Q: A tryptophan on a target helix, surrounded by binder side chains, marks this site on cytochrome c oxidase assembly factor 6 from Ustilaginomycotina.

The target sequence is: MPATSEPAPAPTRNERKACWSHRDSYFACLTQKGVVVPPGTDMSDGRGPVGKAAKEEQEKLEKEKKQNLEEARQQDPCLSERQGYETNCARSWVDYFNKRRVLEERQKMMYAQAEANRSKR

The starting minibinder is: HLSPKEEKALTKKHKAALKEAEKHLKKFEKYLEKFKADEDDLVVFETLAGHGPAIINILLRVVATAQDSEVKADFNRIAKRFDEAVAQMQ

Predicted structure:
């Protein structure tokens, strides 16, 4: 496999449309089941412990975090739809879209709270 | 409820974080234009995926604790602008 002779192209427009369609189906399933955060999403901002931790201890903590996230992912109530989503989308974009869903739902809650507070006044 | 001193400090933190998110968003929009000019460019495509999470992580921090109305308005302006940029990839 000539890994360095030519970089792989970005997904085609049709491949992106398929990715987004499967994403939407998966997210619709999560919404129907009342799930906001897609199971297995790393909400820790991607940073582990900092400072004087030994390299081996830091690697152990990251391995444990990855295992816990994968276990959560496997228990996803929408696993069937998730498999289509993850098959059709690049992993970097799956992580991005999952976090974006959380943001959108939390933004909706912030607006709903603000409207409720104004109505009380 | 937070004390007035704590609210002022929190508002300052949120405004600084939103300014940082806006810097990432401007870069995201710049790379989006490059992507639209050459949709085969994997490097540009993956660069967009890097700036996206940076914006989102900041916005998630702000949305969790935002109380100031000016902060909420700035948050919504930036989030909407980001939504519009992402929609252009469809």
């Amino acid at each position: 496999m000539p890994a360095t002779s030519e970089p792989a192209p970005a997904p085609t427009r049709n491949e992106r449309k398929a990715c987004w369609s499967h994403r939407d189906s998966y997210f619709a399933c999560l919404t129907q089941k009342g799930v906001v955060v897609p199971p297995g999403t790393d909400m820790s901002d991607g940073r582990g412990p900092v400072g004087k931790a030994a390299k081996e201890e830091q690697e152990k903590l990251e391995k444990e975090k990855k295992q816990n996230l994968e276990e959560a992912r496997q228990q996803d109530p929408c696993l069937s739809e998730r498999q289509g989503y993850e098959t059709n989308c690049a992993r970097s974009w799956v992580d991005y879209f999952n976090k974006r869903r959380v943001l959108e739902e939390r933004q909706k809650m912030m607006y709903a709270q603000a409207e409720a507070n104004r109505s009380k006044r | 409820h937070l004390s007035p001193k704590e609210e002022k400090a929190l508002t300052k933190k949120h405004k600084a974080a939103l300014k940082e998110a806006e810097k990432h968003l401007k870069k995201f929009e710049k790379y989006l234009e490059k992507f639209k000019a050459d949709e085969d460019d994997l490097v540009v495509f993956e660069t967009l995926a890097g700036h996206g999470p940076a914006i989102i992580n900041i916005l998630l921090r702000v949305v969790a604790t935002a109380q100031d109305s000016e902060v909420k308005a700035d948050f919504n302006r930036i989030a909407k602008r980001f939504d519009e940029a992402v929609a252009q990839m469809q």

How are its variants judged?

A: Structures and outcomes alike are computed, so every verdict rests on a prediction and none on an assay. Each trial alters the parent, the best design so far, and substitutions carry forward only when the variant outranks it. Substituted residues are always the binder's, and their contact partners are the target's.

Q: In helix 2, Ile56 lies against the target's Tyr96, Lys99, Arg100 and Leu103. Does p.Ile56Phe reduce affinity?

A: Yes, it reduces predicted affinity. Phe56 keeps Lys99 and Leu103 but loses Tyr96 and Arg100. A broad, rigid ring probably fits among these helical side chains less well than branched isoleucine.

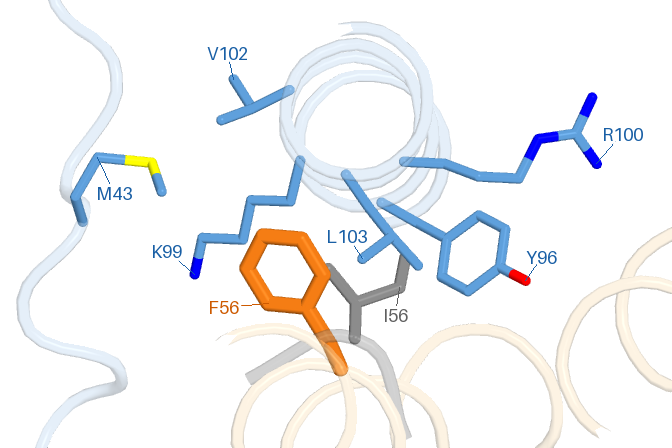
The p.Ile56Phe site, with the old side chain gray, the new one orange and target residues blue, including Tyr96, Lys99, Arg100 and Leu103. Each close-up shows one of several predicted models, with close polar atoms joined by dashes; a bond that most other predictions lack is treated as absent in the text.

Q: Loop residue Glu39 forms salt bridges with Arg13 and Arg16, while Lys72 in helix 3 touches Met110. Is the variant with p.Glu39Tyr and p.Lys72Tyr tighter or looser than the parent?

A: Looser, by prediction. The complex cannot be modelled with confidence, so there are no reliable new contacts to explain the result, and neither substitution can be blamed alone.

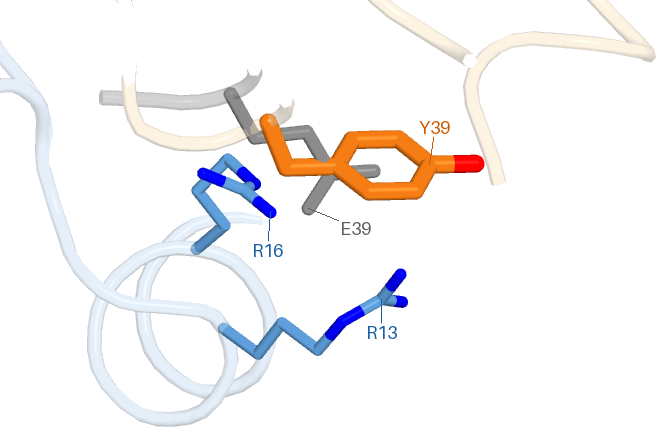
The p.Glu39Tyr site with target Arg13 and Arg16.

Q: Leu60 in helix 2 meets Met43, Val102 and Leu103. Briefly, what does p.Leu60Met do to binding?

A: It has no predicted effect. Met60 retains Val102 and Leu103 and trades Met43 for Arg106. A flexible nonpolar chain of similar size seems to cover this patch equally well.

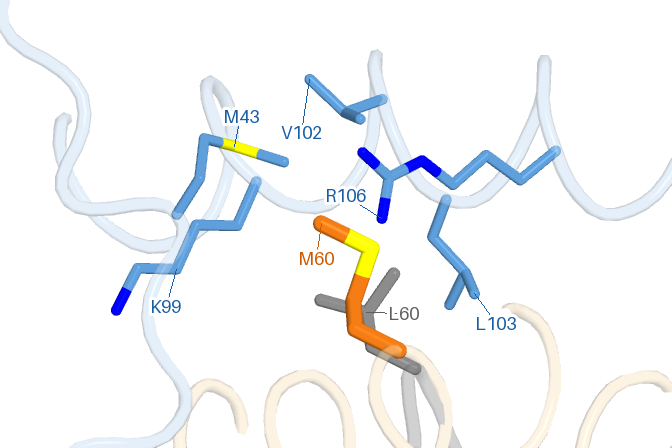
The p.Leu60Met site with target Met43, Val102, Leu103 and Arg106.

Q: Met89 at the end of helix 3 touches Trp93, and terminal Gln90 rests on Trp20. Do p.Met89Phe and p.Gln90Met reduce affinity?

A: No, predicted affinity stays about level. Each new residue meets the same tryptophan as before, so the more hydrophobic pair apparently adds little.

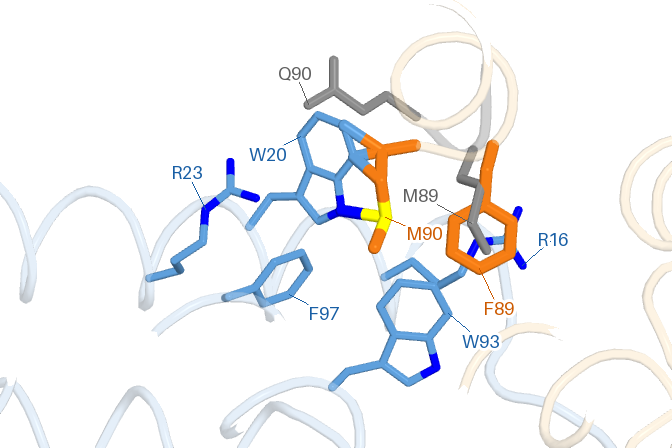
The p.Met89Phe and p.Gln90Met sites with target Trp20 and Trp93.

Q: Loop residue Asp40 shares a backbone hydrogen bond with Ala10, and Phe75 in helix 3 contacts Leu103, Gln107 and Met110. Do p.Asp40Gly and p.Phe75Ile make a tighter or a looser binder?

A: Tighter in the prediction, and this becomes the parent. Gly40 only grazes Ala10, and Ile75 has no persistent partner. Elsewhere, binder Val86 gains Tyr96, and binder Met89 gains a backbone hydrogen bond to Arg16. The smaller residues may let the binder settle differently, but their own contacts do not explain the gain, and their effects cannot be separated.

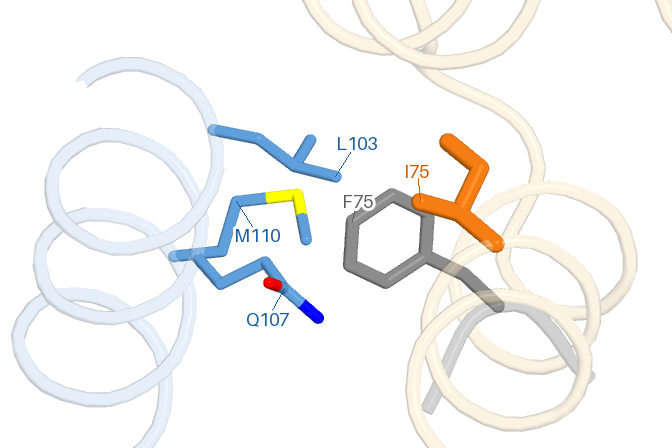
The p.Phe75Ile site with target Leu103, Gln107 and Met110.

Q: Leu42, early in helix 2, lies along the target loop at Ala8, Pro9 and Ala10. Briefly, p.Leu42Phe and binding?

A: Essentially no computed effect. Phe42 keeps Ala8 and Pro9 but leaves Ala10. This loop of small residues may offer no pocket that rewards a ring.

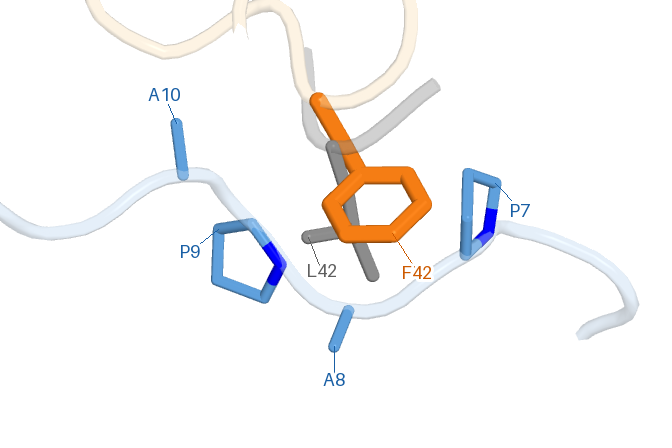
The p.Leu42Phe site with target Pro7 through Ala10.

Q: In helix 2, Leu60 now touches Met43, Lys99, Val102 and Leu103, and Val63 touches Leu103, Arg106 and Met110. Do p.Leu60Glu and p.Val63Glu reduce affinity?

A: Yes, they reduce modelled affinity. Glu60 retains only Leu103, and Glu63 merely brushes Leu103, Arg106 and Gln107, although binder Gly40 gains a backbone bond to Ala10. Despite the positive charges nearby, this patch is largely nonpolar, and carboxylates probably pay too much to shed water there. Either substitution or both could be responsible.

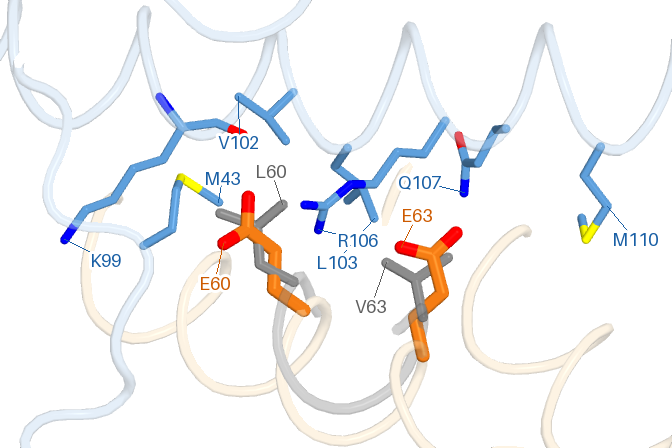
The p.Leu60Glu and p.Val63Glu sites with target Val102, Leu103, Arg106 and Met110.

Q: Pro53, within helix 2, makes only glancing contact with Ser92 and Asp95. Relative to the parent, is p.Pro53Ile tighter or looser?

A: Far tighter, as predicted, and it becomes the parent. Ile53 sits against Asp95 and Tyr96. Binder Gly40 gains the backbone bond to Ala10 and binder Leu60 reaches Arg106, while binder Val86 loses Tyr96. Isoleucine likely fills space that proline leaves open. It also restores the backbone amide hydrogen that proline lacks, which may steady the helix.

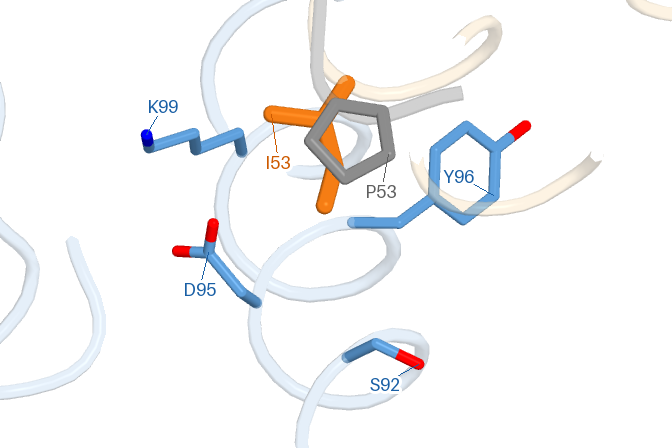
The p.Pro53Ile site with target Ser92, Asp95 and Tyr96.

Q: Leu42 now touches just Ala10, and Lys72 still meets Met110. In short, how do p.Leu42Ile and p.Lys72Trp affect binding?

A: Predicted binding is about the same. Ile42 reaches Pro7, Pro9 and Ala10, and Trp72 covers Gln107 and Met110, while binder Leu60 loses Arg106. Extra contact at these ends of the interface seems to bring no net benefit.

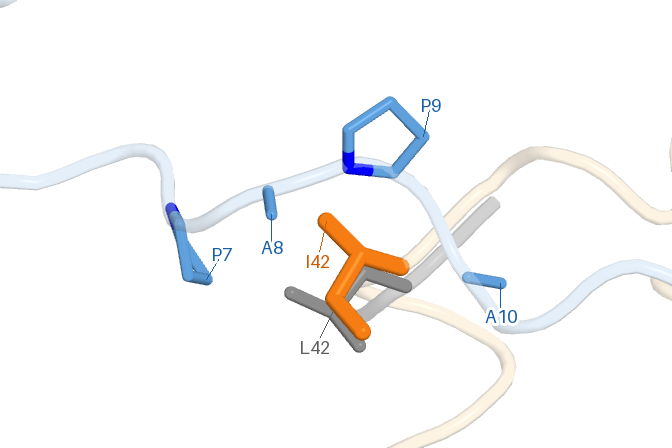
The p.Leu42Ile site with target Pro7, Pro9 and Ala10.

Q: Ile53 contacts Asp95 and Tyr96, while Arg61, on the same helix, has no lasting partner. Do p.Ile53Leu and p.Arg61Lys reduce affinity?

A: No, computed affinity holds. Leu53 has the same partners, and Lys61 touches Asp45. This suggests that either aliphatic side chain can serve beside the target's tyrosine ring.

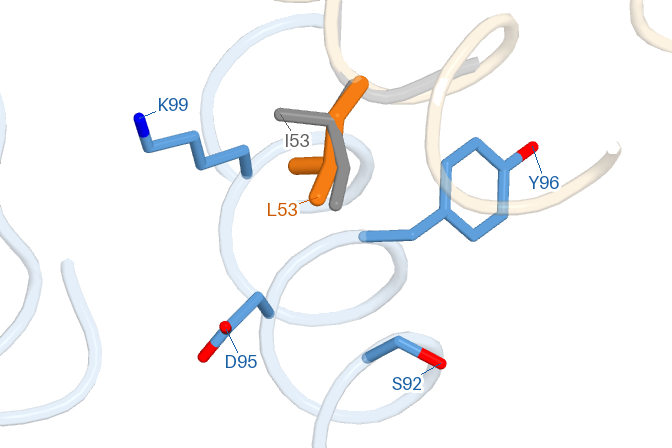
The p.Ile53Leu site with target Asp95 and Tyr96.

Q: Phe45 in helix 2 nestles against Ala10, Pro11 and Trp93, with a backbone hydrogen bond to that tryptophan. Phe82 in helix 3 touches Tyr96. Tighter or looser with p.Phe45Tyr and p.Phe82Leu?

A: Tighter, as modelled, and both carry forward. Tyr45 keeps those contacts and adds Arg16, while Leu82 stays on Tyr96. Among other binder residues, Ile56 gains Leu103, Val86 regains Tyr96, and Lys72 forms a backbone hydrogen bond to Tyr111. Tyrosine's polar tip may suit the arginine, or the smaller leucine may let the helices sit closer; neither can take sole credit.

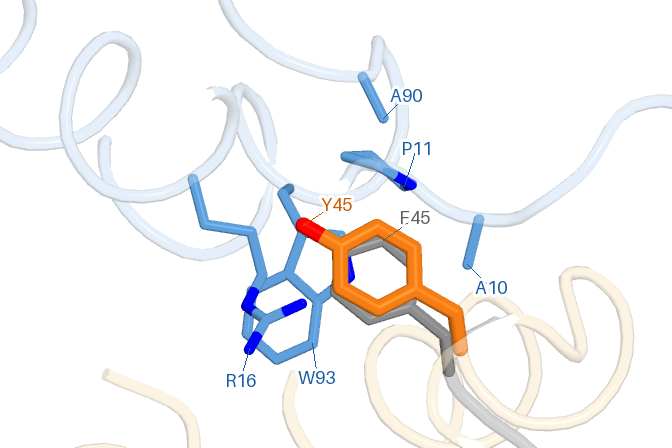
The p.Phe45Tyr site with target Ala10, Pro11, Arg16 and Trp93.

Q: Val63 meets Leu103, Arg106 and Met110. Asn76 in helix 3 hydrogen-bonds to Gln107 and Tyr111 and leans on the latter. Briefly, p.Val63Ile with p.Asn76Ser?

A: No appreciable effect on predicted binding. Ile63 adds Gln107, Ser76 keeps only the bond to Tyr111, and binder Lys72 loses its bond to that tyrosine. Added packing may offset the lost polar contacts, or both may matter little.

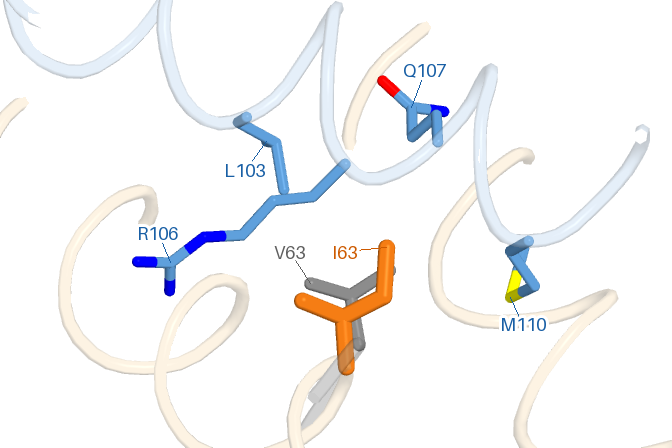
The p.Val63Ile site with target Leu103, Arg106, Gln107 and Met110.

Q: Gly40 bonds backbone to backbone with Ala10, and Leu82 rests on Tyr96. Do p.Gly40Tyr and p.Leu82Ser reduce affinity?

A: No, expected affinity is much the same. Tyr40 preserves the bond, which needs no side chain, and Ser82 hardly reaches Tyr96. Binder Val63 loses Leu103, and binder Asp83 comes near the like-charged Glu104. Bulk at position 82 appears dispensable, at least in this pairing.

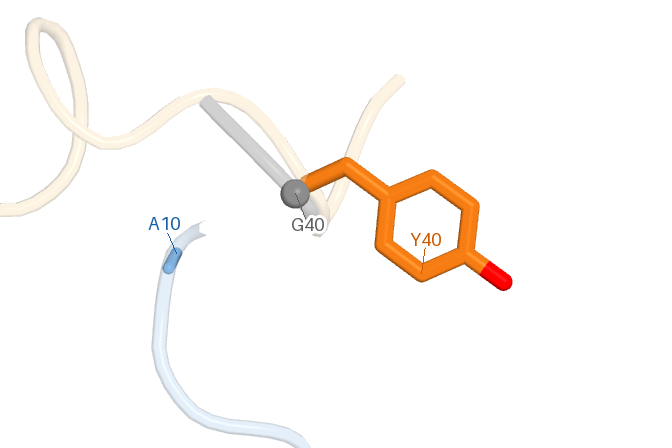
The p.Gly40Tyr site with target Ala10.

Q: Starting again from Gly40 and its bond to Ala10, is p.Gly40Leu alone tighter or looser?

A: Neither; predicted affinity roughly matches the parent's. Leu40 keeps the bond and also touches Pro9, suggesting that this loop does not depend on glycine's flexibility.

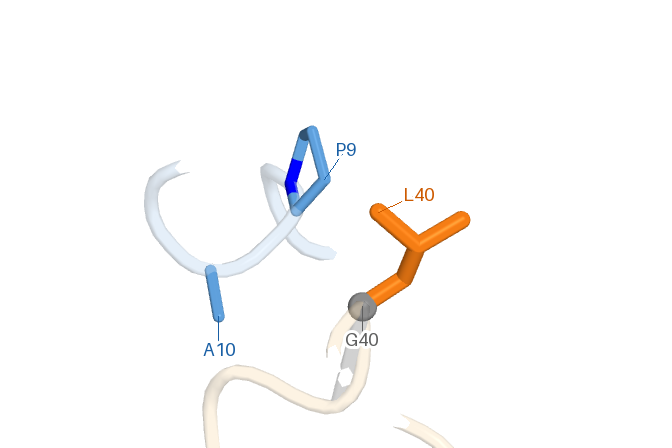
The p.Gly40Leu site with target Pro9 and Ala10.

Q: Lys72 touches Met110 and has a backbone bond to Tyr111, while Gln90 lies on Trp20. What do p.Lys72Glu and p.Gln90Ile do to binding?

A: Little or nothing, by prediction. Glu72 keeps both interactions, so they seem indifferent to charge. Ile90 contacts Arg16, Lys17 and Trp20 and makes a backbone hydrogen bond to Arg13, while binder Leu60 loses Lys99. Contacts at a potentially mobile chain end may be worth little.

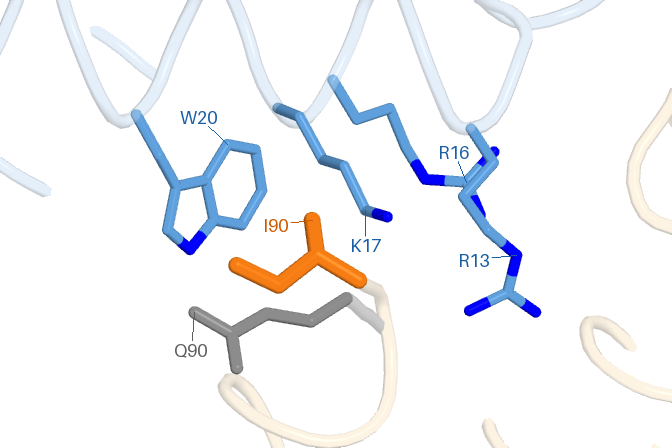
The p.Gln90Ile site with target Arg13, Arg16, Lys17 and Trp20.

Q: Glu39 pairs with Arg13 and Arg16, and Tyr45 touches Ala10, Pro11, Arg16 and Trp93. Do p.Glu39Pro and p.Tyr45Met reduce affinity?

A: No, modelled affinity is about unchanged. Pro39 loses the salt bridges and just skims Ala10, Pro11 and Arg16. Met45 gives up Ala10 but retains the rest, including the backbone bond to Trp93, and binder Lys72 loses its bond to Tyr111. The salt bridges appear expendable here, perhaps because water competes for those charges.

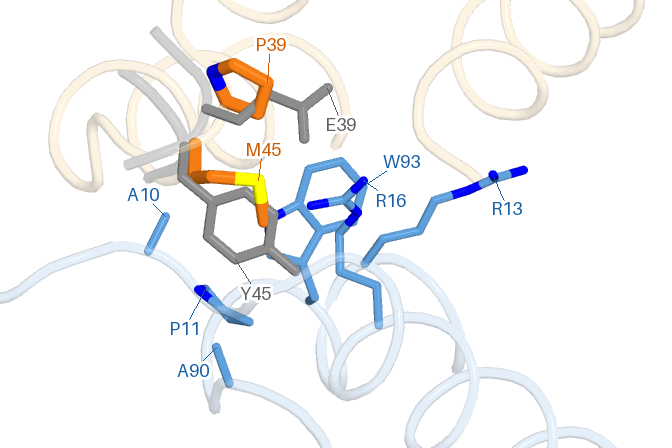
The p.Glu39Pro and p.Tyr45Met sites with target Pro11, Arg13, Arg16 and Trp93.

Q: Asn57 in helix 2 hydrogen-bonds to Lys99. Is p.Asn57Asp tighter or looser than the parent?

A: Neither, in the prediction. Asp57 forms a salt bridge with Lys99, while binder Leu60 loses touch with that lysine. The lost packing or the cost of dehydrating a charge may cancel the attraction.

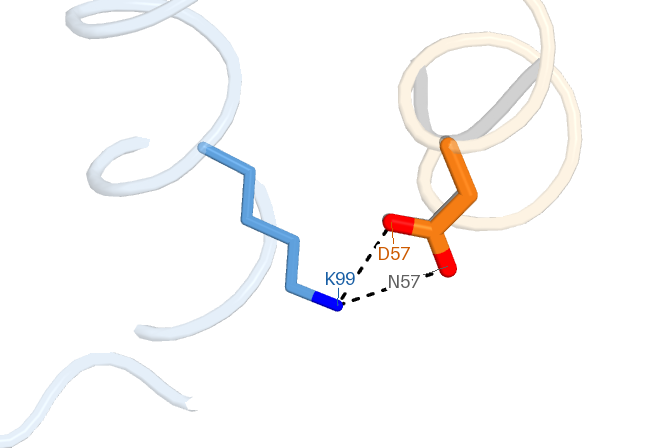
The p.Asn57Asp site with target Lys99.

Q: Tyr45 spans Ala10, Pro11, Arg16 and Trp93, and Val86 in helix 3 touches Trp93 and Tyr96. Briefly, p.Tyr45Asn with p.Val86Lys?

A: No real change in computed binding. Asn45 makes only a hydrogen bond to Trp93, Lys86 lies against Trp93 and Phe97, and binder Val63 loses Leu103. Lysine's long chain can suit aromatic rings, but the contacts do not readily explain why so much lost packing is tolerated.

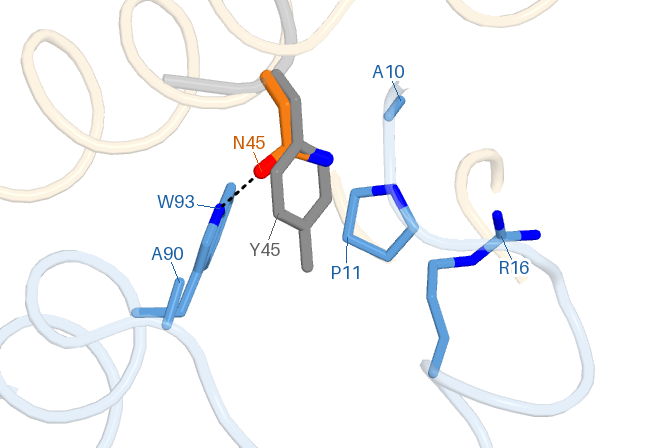
The p.Tyr45Asn site with target Ala10, Pro11, Arg16 and Trp93.

Q: Arg61 scarcely reaches Asp45, and Gln90 rests on Trp20. Do p.Arg61Ile and p.Gln90Asp reduce affinity?

A: No, they leave predicted affinity about as it is. Ile61 remains at the fringe of Asp45, and Asp90 stays on Trp20. Both positions seem peripheral enough to accept a change in charge.

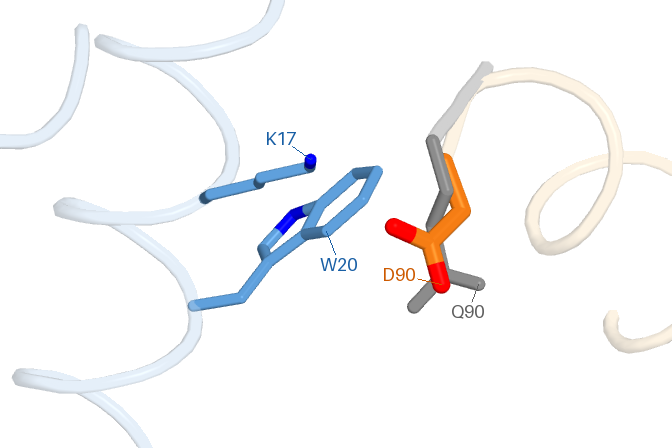
The p.Gln90Asp site with target Lys17 and Trp20.

Q: Which design ranks best overall?

A: The one carrying p.Asp40Gly, p.Phe45Tyr, p.Pro53Ile, p.Phe75Ile and p.Phe82Leu. It is predicted to bind far better than the start, with a confidently modelled interface.

Its sequence is: HLSPKEEKALTKKHKAALKEAEKHLKKFEKYLEKFKADEGDLVVYETLAGHGIAIINILLRVVATAQDSEVKADINRIAKRLDEAVAQMQ

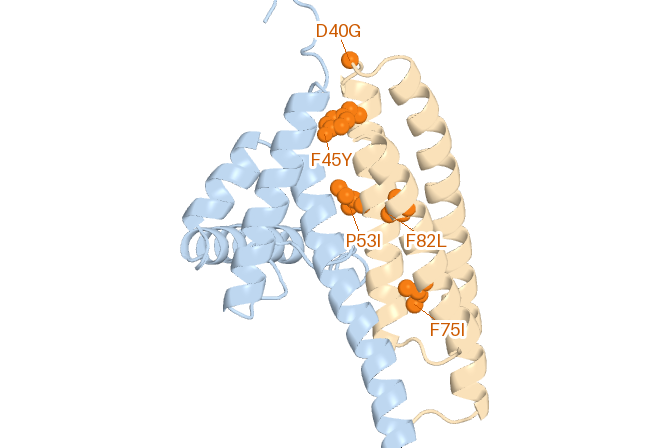
The whole final complex, with the target pale blue, the binder pale orange and side chains that differ from the start as orange spheres.

Q: What does this target want from a binder?

A: The predictions favor an aliphatic face on binder helix 2, laid along the target helix from Asp95 to Met110. That means isoleucine or leucine at 53 against Tyr96, isoleucine at 56, leucine or methionine at 60, and valine or isoleucine at 63, the last three gathered around Leu103. They disfavor proline at 53, phenylalanine at 56 and paired glutamates at 60 and 63, as well as paired tyrosines at 39 and 72.

In the best model, target Trp93 is enclosed by binder Phe28, Tyr45, Leu48, Ala49, Val86 and Met89. Tyr45 is favored together with Leu82, as Gly40 is with Ile75, although paired variants suggest that 45 need not be aromatic. Binder Glu46 bonds to Ser92 and binder Asp83 pairs with Arg100, but their importance is untested. At binder positions 40, 42, 61, 72 and 90, the predictions accept varied side chains, and simply adding contacts there brings no clear gain.